Substitutions in a nanobody designed against a Campylobacterota response regulator

The starting design is a 126-residue nanobody (VHH) modelled against a response regulator from Campylobacterota, possibly a single domain of the full protein. All structures and binding outcomes described here come from computation, and none has been measured.

Target sequence: MKKIAIIDDETSILDILERFLSRKNLFDIHTFENPLTALDSIQKNNYDLILCDIMMPQMNGIELVKKIREIKPTQKIIMITAFSTEDKMIECDGIGVDDYLTKPFISMRDVENKVLDAINL

Starting nanobody sequence: QVQLVESGGGLVQAGGSLRLSCAASGNFSSLVMVGWYRQTPGSQRELVATIIIDSEKGAGNTNYVDSVKGRFTISGDNAKNTVYLQMSSLKPEDTAVYYCNLEDLLSYDDDDGNYWGQGTQVTVSS

Folding the sequences together gives this model.
Amino acid sequence: MKKIAIIDDETSILDILERFLSRKNLFDIHTFENPLTALDSIQKNNYDLILCDIMMPQMNGIELVKKIREIKPTQKIIMITAFSTEDKMIECDGIGVDDYLTKPFISMRDVENKVLDAINL
Amino acid sequence: QVQLVESGGGLVQAGGSLRLSCAASGNFSSLVMVGWYRQTPGSQRELVATIIIDSEKGAGNTNYVDSVKGRFTISGDNAKNTVYLQMSSLKPEDTAVYYCNLEDLLSYDDDDGNYWGQGTQVTVSS
Repeated sequence: MKKIAIIDDETSILDILERFLSRKNLFDIHTFENPLTALDSIQKNNYDLILCDIMMPQMNGIELVKKIREIKPTQKIIMITAFSTEDKMIECDGIGVDDYLTKPFISMRDVENKVLDAINL
Repeated sequence: QVQLVESGGGLVQAGGSLRLSCAASGNFSSLVMVGWYRQTPGSQRELVATIIIDSEKGAGNTNYVDSVKGRFTISGDNAKNTVYLQMSSLKPEDTAVYYCNLEDLLSYDDDDGNYWGQGTQVTVSS
């Protein structure tokens, strides 16, 4: 029902998140390991939420979010971060993202709750 | 119903090693997160390490809190439905009751899918 894009170059993270978030049939999960492919999809589709990793080799997540904002100015976005990227969270605050998820995911229920809150479910 | 049994605790001198085991039995899905937590009297349980176990793709995606990085290793044995915590270079501050937790990531019931063991005592003497 609700359409979610997840962008992360770690395919194991994409697989875990897709399987977990799809289990209740509430979300239609679309995963992208390549940020350029994700941008193309975002241009052609309306996602209710985007989960975007910060540290990606082809295009970092901050750059990706800036490009998404050019296409979809009101897009709901949660950034996926690590402790080592706390300074990048300050930069993301300047762009105006909706929330953060910190790797490693200690509680998958907390991940789900942040997704539900961002979508207003 | 999932049951978790911890073992391997005991008394050890500082600098020593222990291996904890968490044996899982019962019905759980192909994708679980198993964690080791520890608790001292008067404190809340704190996370030590986690591992994601996929019965098809194997064990991976480990995580450690900073205070144990480089000293503790979490691993899984899918054939035995067992997760291990290898603890090395033990310090007196590692003294605690250690608990195993299993979260069934594919559980459809929000009130189900999170299980705890009864704990095993680890005591590190100076």

Residues are numbered sequentially along each chain, with no antibody numbering scheme. The nanobody's CDR1 and CDR2 lie against a helical stretch of the target. Binder Ile52 packs on target Ile16, binder Ser30, Leu31 and Asp54 meet target Arg19, and binder Lys57 pairs with target Asp15. Framework residues Leu47 and Asn63 rest on a target loop, at Ile106 and Pro104 respectively. In CDR3, binder Leu105 packs on target Phe20 and Met108, while binder Glu103 and Asp110 form salt bridges with target Arg109 and Lys24. This design is the first baseline, and each variant is built on and compared with the baseline of the moment.

Ile52→Thr, in CDR2, is predicted to be damaging. The isoleucine packs on target Ile16, whereas the threonine variant cannot be placed on the target with confidence. Threonine is shorter and more polar, so the likely cost is a hydrophobic contact, though no reliable structure confirms this. Ile52 stays.

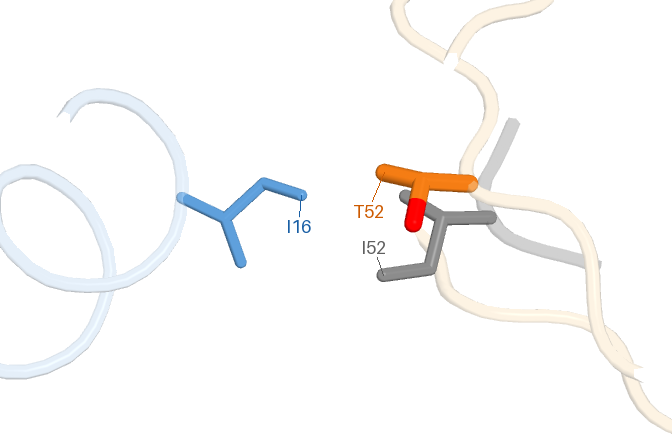
Binder Ile52→Thr beside target Ile16, with the old side chain in gray, the new one in orange and the target in blue. Only one of the repeated predictions is pictured each time, with dashes for its possible hydrogen bonds; only those that persist from model to model count as bonds in the text.

With Gly113→Tyr, in CDR3, predicted binding is improved. The glycine has no consistent contact with the target, but the tyrosine packs on target Arg109. The backbones of binder Asp104 and Ser107 also gain hydrogen bonds to that arginine. An aromatic ring is a good partner for arginine's flat, charged end and may hold it where the CDR3 backbone can reach it. This apparently outweighs losing the hydrogen bond from binder Ser30 to target Arg19 and the packing of binder Met33 on target Met108. The variant becomes the baseline.

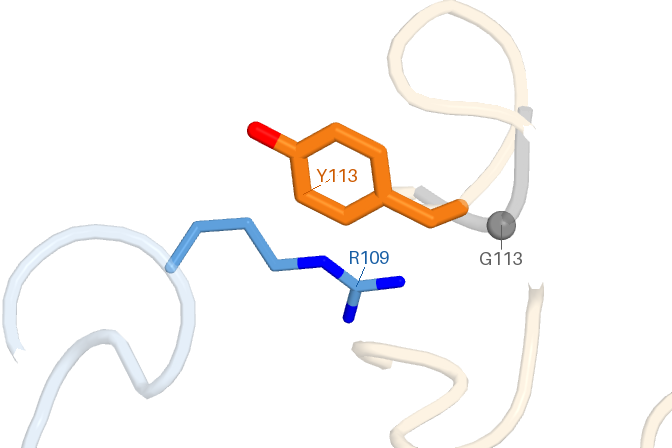
Binder Gly113→Tyr, shown with target Arg109.

Leu105→Tyr, also in CDR3, is predicted to be advantageous. In the current baseline the leucine packs only on target Met108. The tyrosine keeps that contact, extends to target Ile16 and hydrogen bonds to the backbone of target Phe105. Elsewhere, binder Ser30 recovers its bond to target Arg19, binder Leu31 packs on target Ile16, and binder Lys57 settles against target Asp15 and away from the like charge of Arg19. Fuller coverage of the hydrophobic patch plausibly contributes to the gain, and Tyr105 is carried forward.

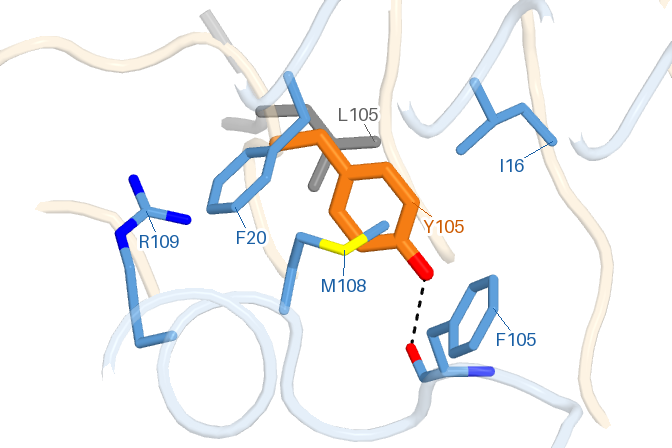
Binder Leu105→Tyr among target Ile16, Phe20, Phe105, Met108 and Arg109.

Ser30→Asp, in CDR1, leaves predicted binding essentially unchanged. The serine hydrogen bonds to target Arg19, while the aspartate only grazes it and forms no salt bridge. Binder Lys57 also stops packing on target Asp15. The serine's hydrogen bond therefore seems to matter little, and the baseline keeps Ser30.

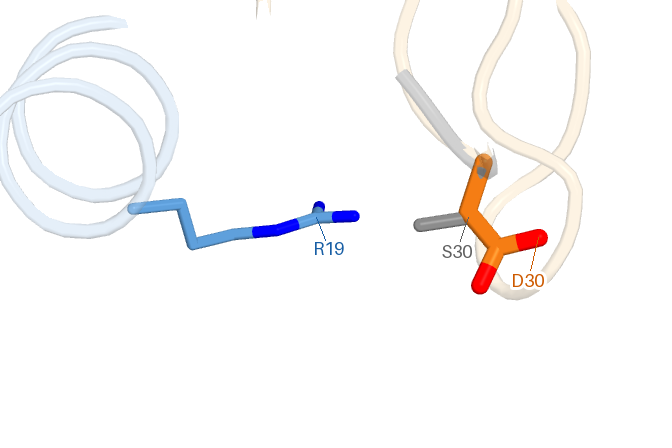
Binder Ser30→Asp, shown with target Arg19.

For Thr50→Phe, in CDR2, predicted binding is reduced. The threonine hardly reaches target Pro104, and the phenylalanine packs on both Pro104 and Ile106 of the target loop. However, binder Met33 loses its packing on target Phe105, and binder Asn61 loses its hydrogen bond to target Ser12. The ring may make its new contacts by pushing neighbors out of theirs. Thr50 is retained.

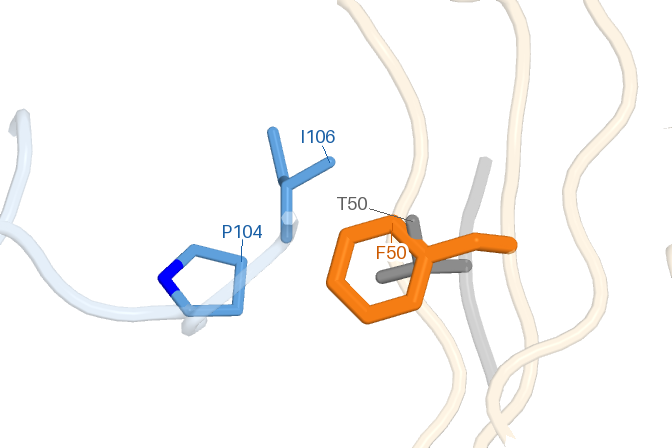
Binder Thr50→Phe against target Pro104 and Ile106.

Ser55→Tyr in CDR2 and Tyr105→Ile in CDR3, made together, are predicted to be advantageous. Neither residue at binder position 55 has a lasting target contact. At binder position 105, isoleucine gives up the tyrosine's contacts with target Ile16 and the Phe105 backbone, and packs on target Phe20 and Met108. Binder Met33 gains packing on target Ile106.

There are costs as well: binder Ser30 loses its bond to target Arg19, binder Lys57 is again near that arginine, and binder Asp110 loses salt bridges to target Arg23 and Arg109. A branched aliphatic side chain may fit well against Phe20 and Met108, but the gain cannot be assigned to either substitution alone. Both enter the baseline.

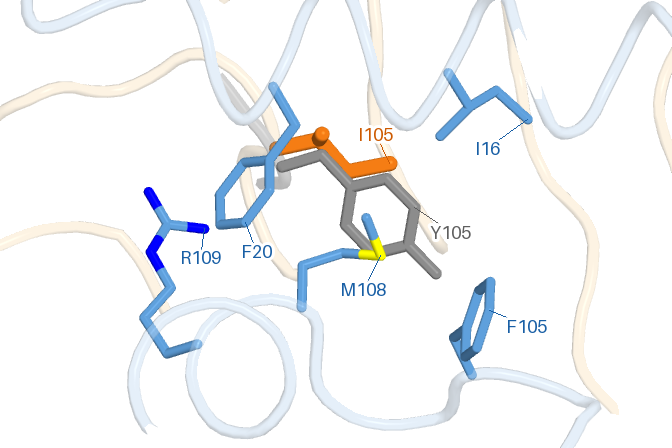
Binder Tyr105→Ile among target Ile16, Phe20, Phe105, Met108 and Arg109.

Leu106→Trp, in CDR3, is predicted to be severely damaging. The leucine packs on target Arg19, and with tryptophan no trustworthy model of the complex emerges. The indole may simply be too large for the space against this helix, although that cannot be checked from contacts. The baseline keeps Leu106.

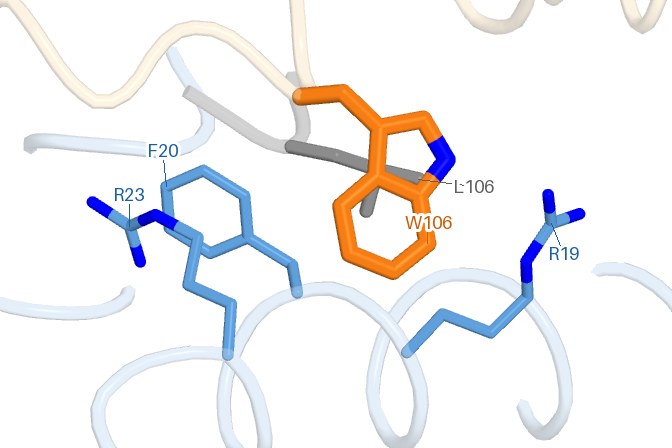
Binder Leu106→Trp near target Arg19, Phe20 and Arg23.

Glu56→Asp, in CDR2, is tolerated, with about the same predicted binding. The glutamate forms a salt bridge with target Arg19, which the shorter aspartate scarcely reaches. That bridge appears dispensable, perhaps because binder Asp54 already pairs with the same arginine. With nothing gained, Glu56 remains.

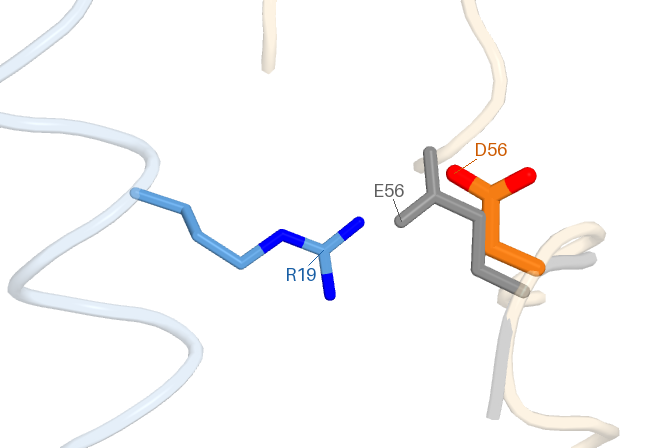
Binder Glu56→Asp, shown with target Arg19.

Ser107→Val, in CDR3, sharply reduces predicted binding. The serine's backbone hydrogen bonds to target Arg23 and Arg109, and only the Arg109 bond survives with valine. The contacts along the target loop also shift. Binder Met33 leaves target Phe105 and Ile106 for target Ser107, binder Tyr37 bonds to the backbone of target Ile106, and binder Leu47 gains packing on target Pro104. A bulkier side chain may disturb the CDR3 conformation enough to reseat the nanobody. The substitution is dropped.

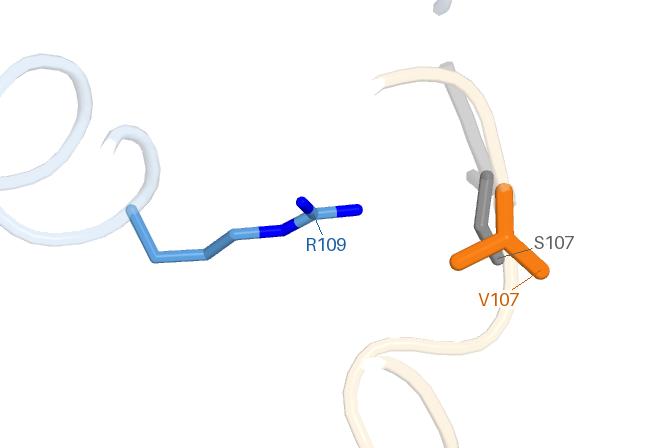
Binder Ser107→Val, shown with target Arg109.

At the next CDR3 position, Tyr108→Val improves predicted binding. The tyrosine only brushes target Arg23 and Lys24, whereas the valine packs on both. These target residues have long aliphatic stems beneath their charges, and a compact hydrophobic group probably nestles against them more easily than a large ring does. Val108 joins the baseline.

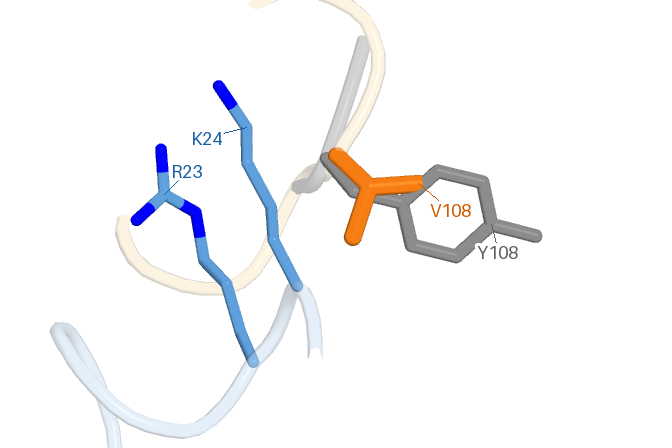
Binder Tyr108→Val against target Arg23 and Lys24.

Ile105→Leu, which restores the starting residue at this CDR3 position, is predicted to be damaging. Isoleucine packs on target Phe20 and Met108, but leucine keeps only Met108, and binder Glu103 loses its packing on target Ser107. The two side chains are isomers, so the difference points to shape and the position of the branch. Ile105 stays.

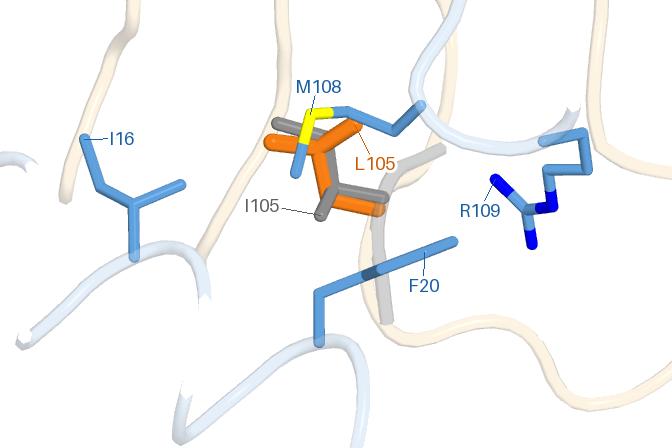
Binder Ile105→Leu among target Ile16, Phe20, Met108 and Arg109.

With Met33→Phe, in CDR1, predicted binding is greatly reduced. Both side chains pack on target Phe105 and Ile106. Binder Leu31 gains packing on target Ile16, and binder Glu103 loses it on target Ser107. These modest changes do not explain so large a drop. One possibility is that flexible methionine conforms to the target loop in a way that a rigid ring cannot. Met33 is retained.

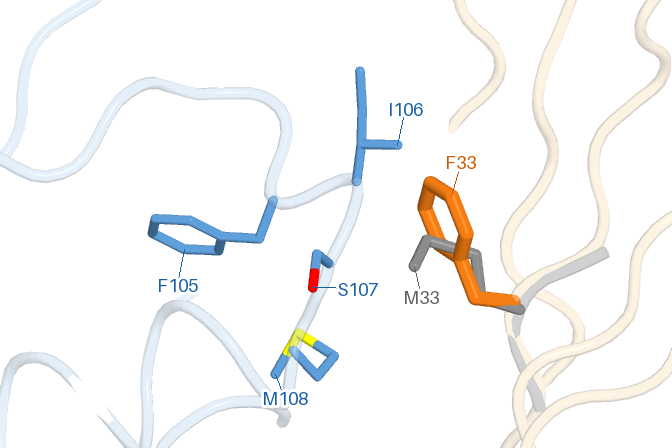
Binder Met33→Phe beside target Phe105, Ile106, Ser107 and Met108.

Ile105→Val, in CDR3, lowers predicted binding. Valine touches the same target residues as isoleucine, Phe20 and Met108, so the contacts alone give no reason. It shares isoleucine's branch point but is one carbon shorter and presumably fills the space less completely. Taken with the leucine variant, this suggests that both reach and shape count here. The baseline keeps Ile105.

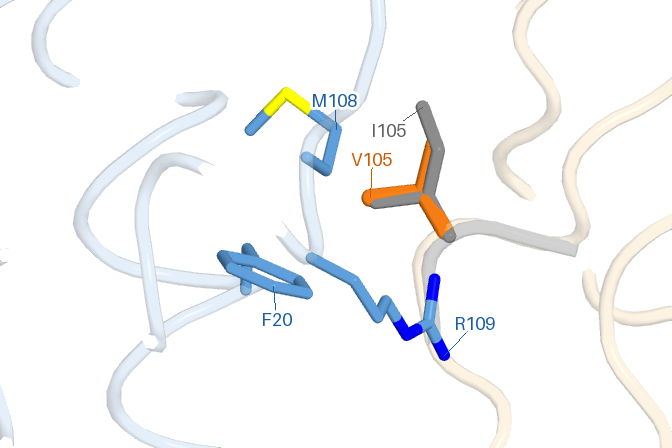
Binder Ile105→Val among target Phe20, Met108 and Arg109.

Ser107→Asp, in CDR3, is predicted to be damaging. The backbone hydrogen bonds to target Arg23 and Arg109 both persist, leaving the decline unexplained by contacts. The new negative charge forms no salt bridge with either arginine. Since valine also fares poorly, this position may need a side chain as small as serine, which stays in place.

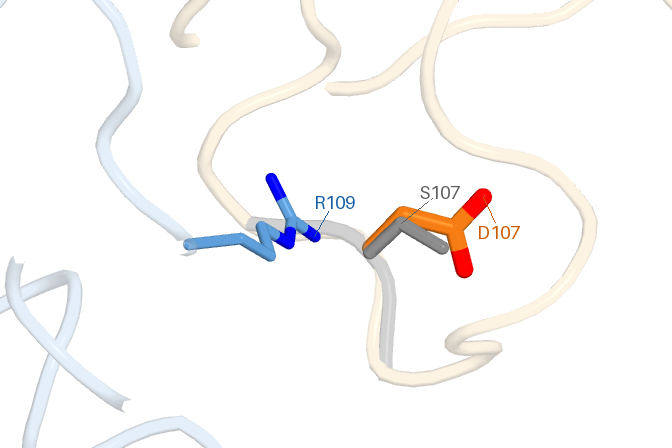
Binder Ser107→Asp, shown with target Arg109.

Combining Lys57→Ala in CDR2 with Glu103→Met in CDR3 causes a large reduction in predicted binding. Alanine removes the lysine's packing and salt bridge with target Asp15, along with its unfavorable proximity to target Arg19. The glutamate packs on target Ser107 and Met108, hydrogen bonds to the backbone of target Met108 and Arg109, and forms a salt bridge with Arg109. Methionine offers only packing, on target Ile106 and Met108.

Binder Asp104 also loses its backbone bond to target Arg109, and a new salt bridge from binder Asp110 to that arginine does not make up the difference. The lost polar contacts are the likely cause, but the shares of the two substitutions cannot be separated. Neither is kept.

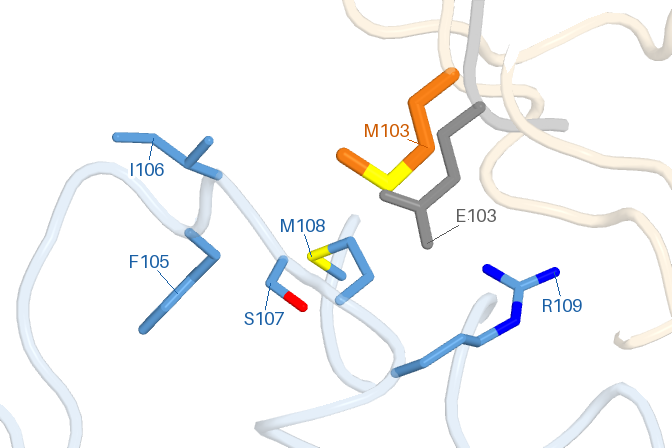
Binder Glu103→Met beside target Phe105, Ile106, Ser107, Met108 and Arg109.

Leu31→Glu, in CDR1, is predicted to be highly damaging. The leucine lies lightly against target Ile16 and Arg19. The glutamate packs on Ile16 and forms a salt bridge with Arg19, and binder Ile105 now reaches Ile16 too. In exchange, binder Leu47, Ile52 and Lys57 lose their packing on target Ile106, Ile16 and Asp15, respectively. A charge at the edge of the hydrophobic patch may be costly to shield from water and may unsettle the surrounding fit. Leu31 remains.

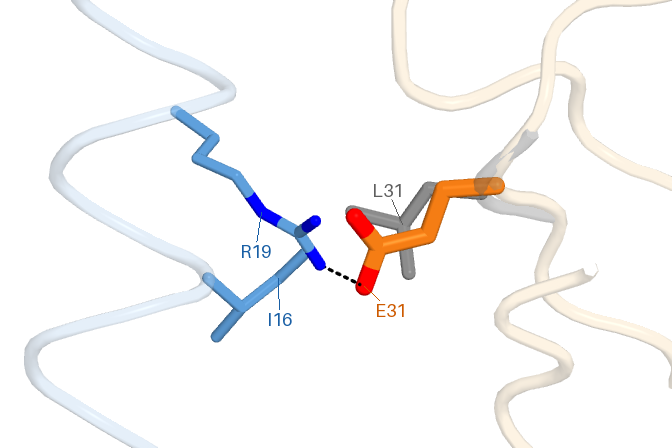
Binder Leu31→Glu beside target Ile16 and Arg19.

Tyr113→Trp, in CDR3, is predicted to be tolerated, with no clear change in binding. Both rings pack on target Arg109. This suggests that the position needs an aromatic face, with little dependence on the tyrosine hydroxyl or on extra ring area. The baseline keeps Tyr113.

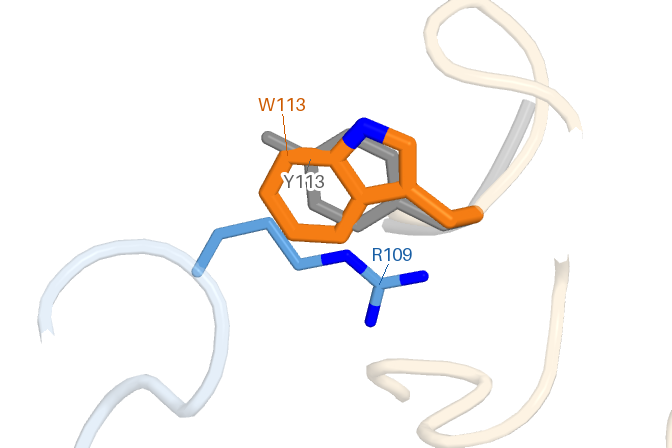
Binder Tyr113→Trp against target Arg109.

For Leu31→Asp, in CDR1, predicted binding is greatly reduced. The aspartate replaces the leucine's light contacts with packing on target Ile16 and a salt bridge to target Arg19. Binder Met33 and Glu103 gain contacts with target Ser107, and binder Ile105 with target Ile16. Binder Lys57 moves away from target Arg19 and stops packing on target Asp15. The added contacts do not account for the outcome, but two acids of different length now give the same result, which implicates the charge or the loss of leucine's hydrophobic bulk. Leu31 is retained.

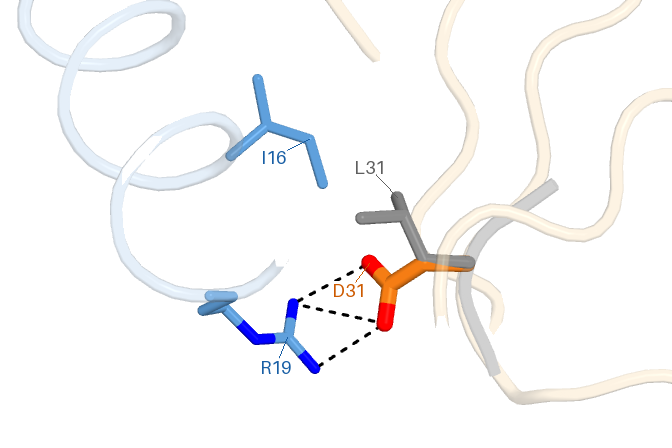
Binder Leu31→Asp beside target Ile16 and Arg19.

The best design overall is the baseline carrying Ser55→Tyr, Leu105→Ile, Tyr108→Val and Gly113→Tyr relative to the start. Its predicted binding is far better than that of the starting design, and its interface is modelled with confidence.

Final nanobody sequence: QVQLVESGGGLVQAGGSLRLSCAASGNFSSLVMVGWYRQTPGSQRELVATIIIDYEKGAGNTNYVDSVKGRFTISGDNAKNTVYLQMSSLKPEDTAVYYCNLEDILSVDDDDYNYWGQGTQVTVSS

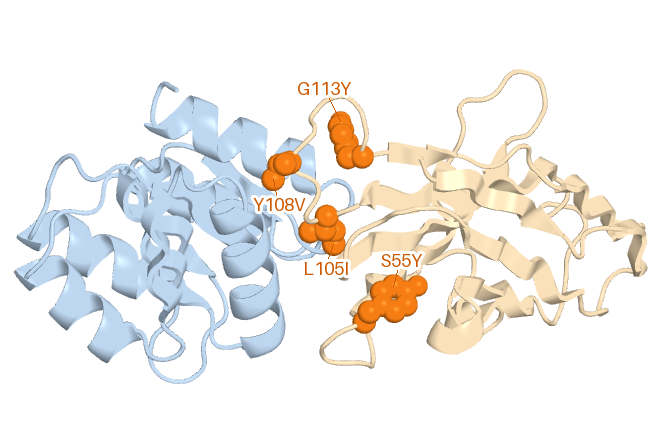
The whole final complex, with the target in pale blue, the binder in pale orange and the side chains that differ from the start as orange spheres.

Against this target, the predictions favor closely fitted hydrophobic side chains surrounded by well-placed polar contacts. CDR3 carries much of the interface. It does best with isoleucine at binder position 105 against target Phe20 and Met108, compact valine at 108 against target Arg23 and Lys24, and an aromatic ring at 113 against target Arg109. Binder Leu106 is favored against target Arg19, as is a small serine at binder position 107, where the backbone bonds to two target arginines. Outside CDR3, the models prefer binder Ile52 on target Ile16 and flexible binder Met33 on target Phe105 and Ile106. Binder Glu103 and Lys57, which pair with target Arg109 and Asp15, are worth preserving, although they are tested only together.

The predictions disfavor large rings at binder positions 33, 50 and 106, threonine at 52, valine or aspartate at 107, and acids at 31. Although the site is rich in positive charge, none of the added acids improves predicted binding, even when it forms a salt bridge. The models favor side chains that fit the existing arrangement over those that merely add contacts.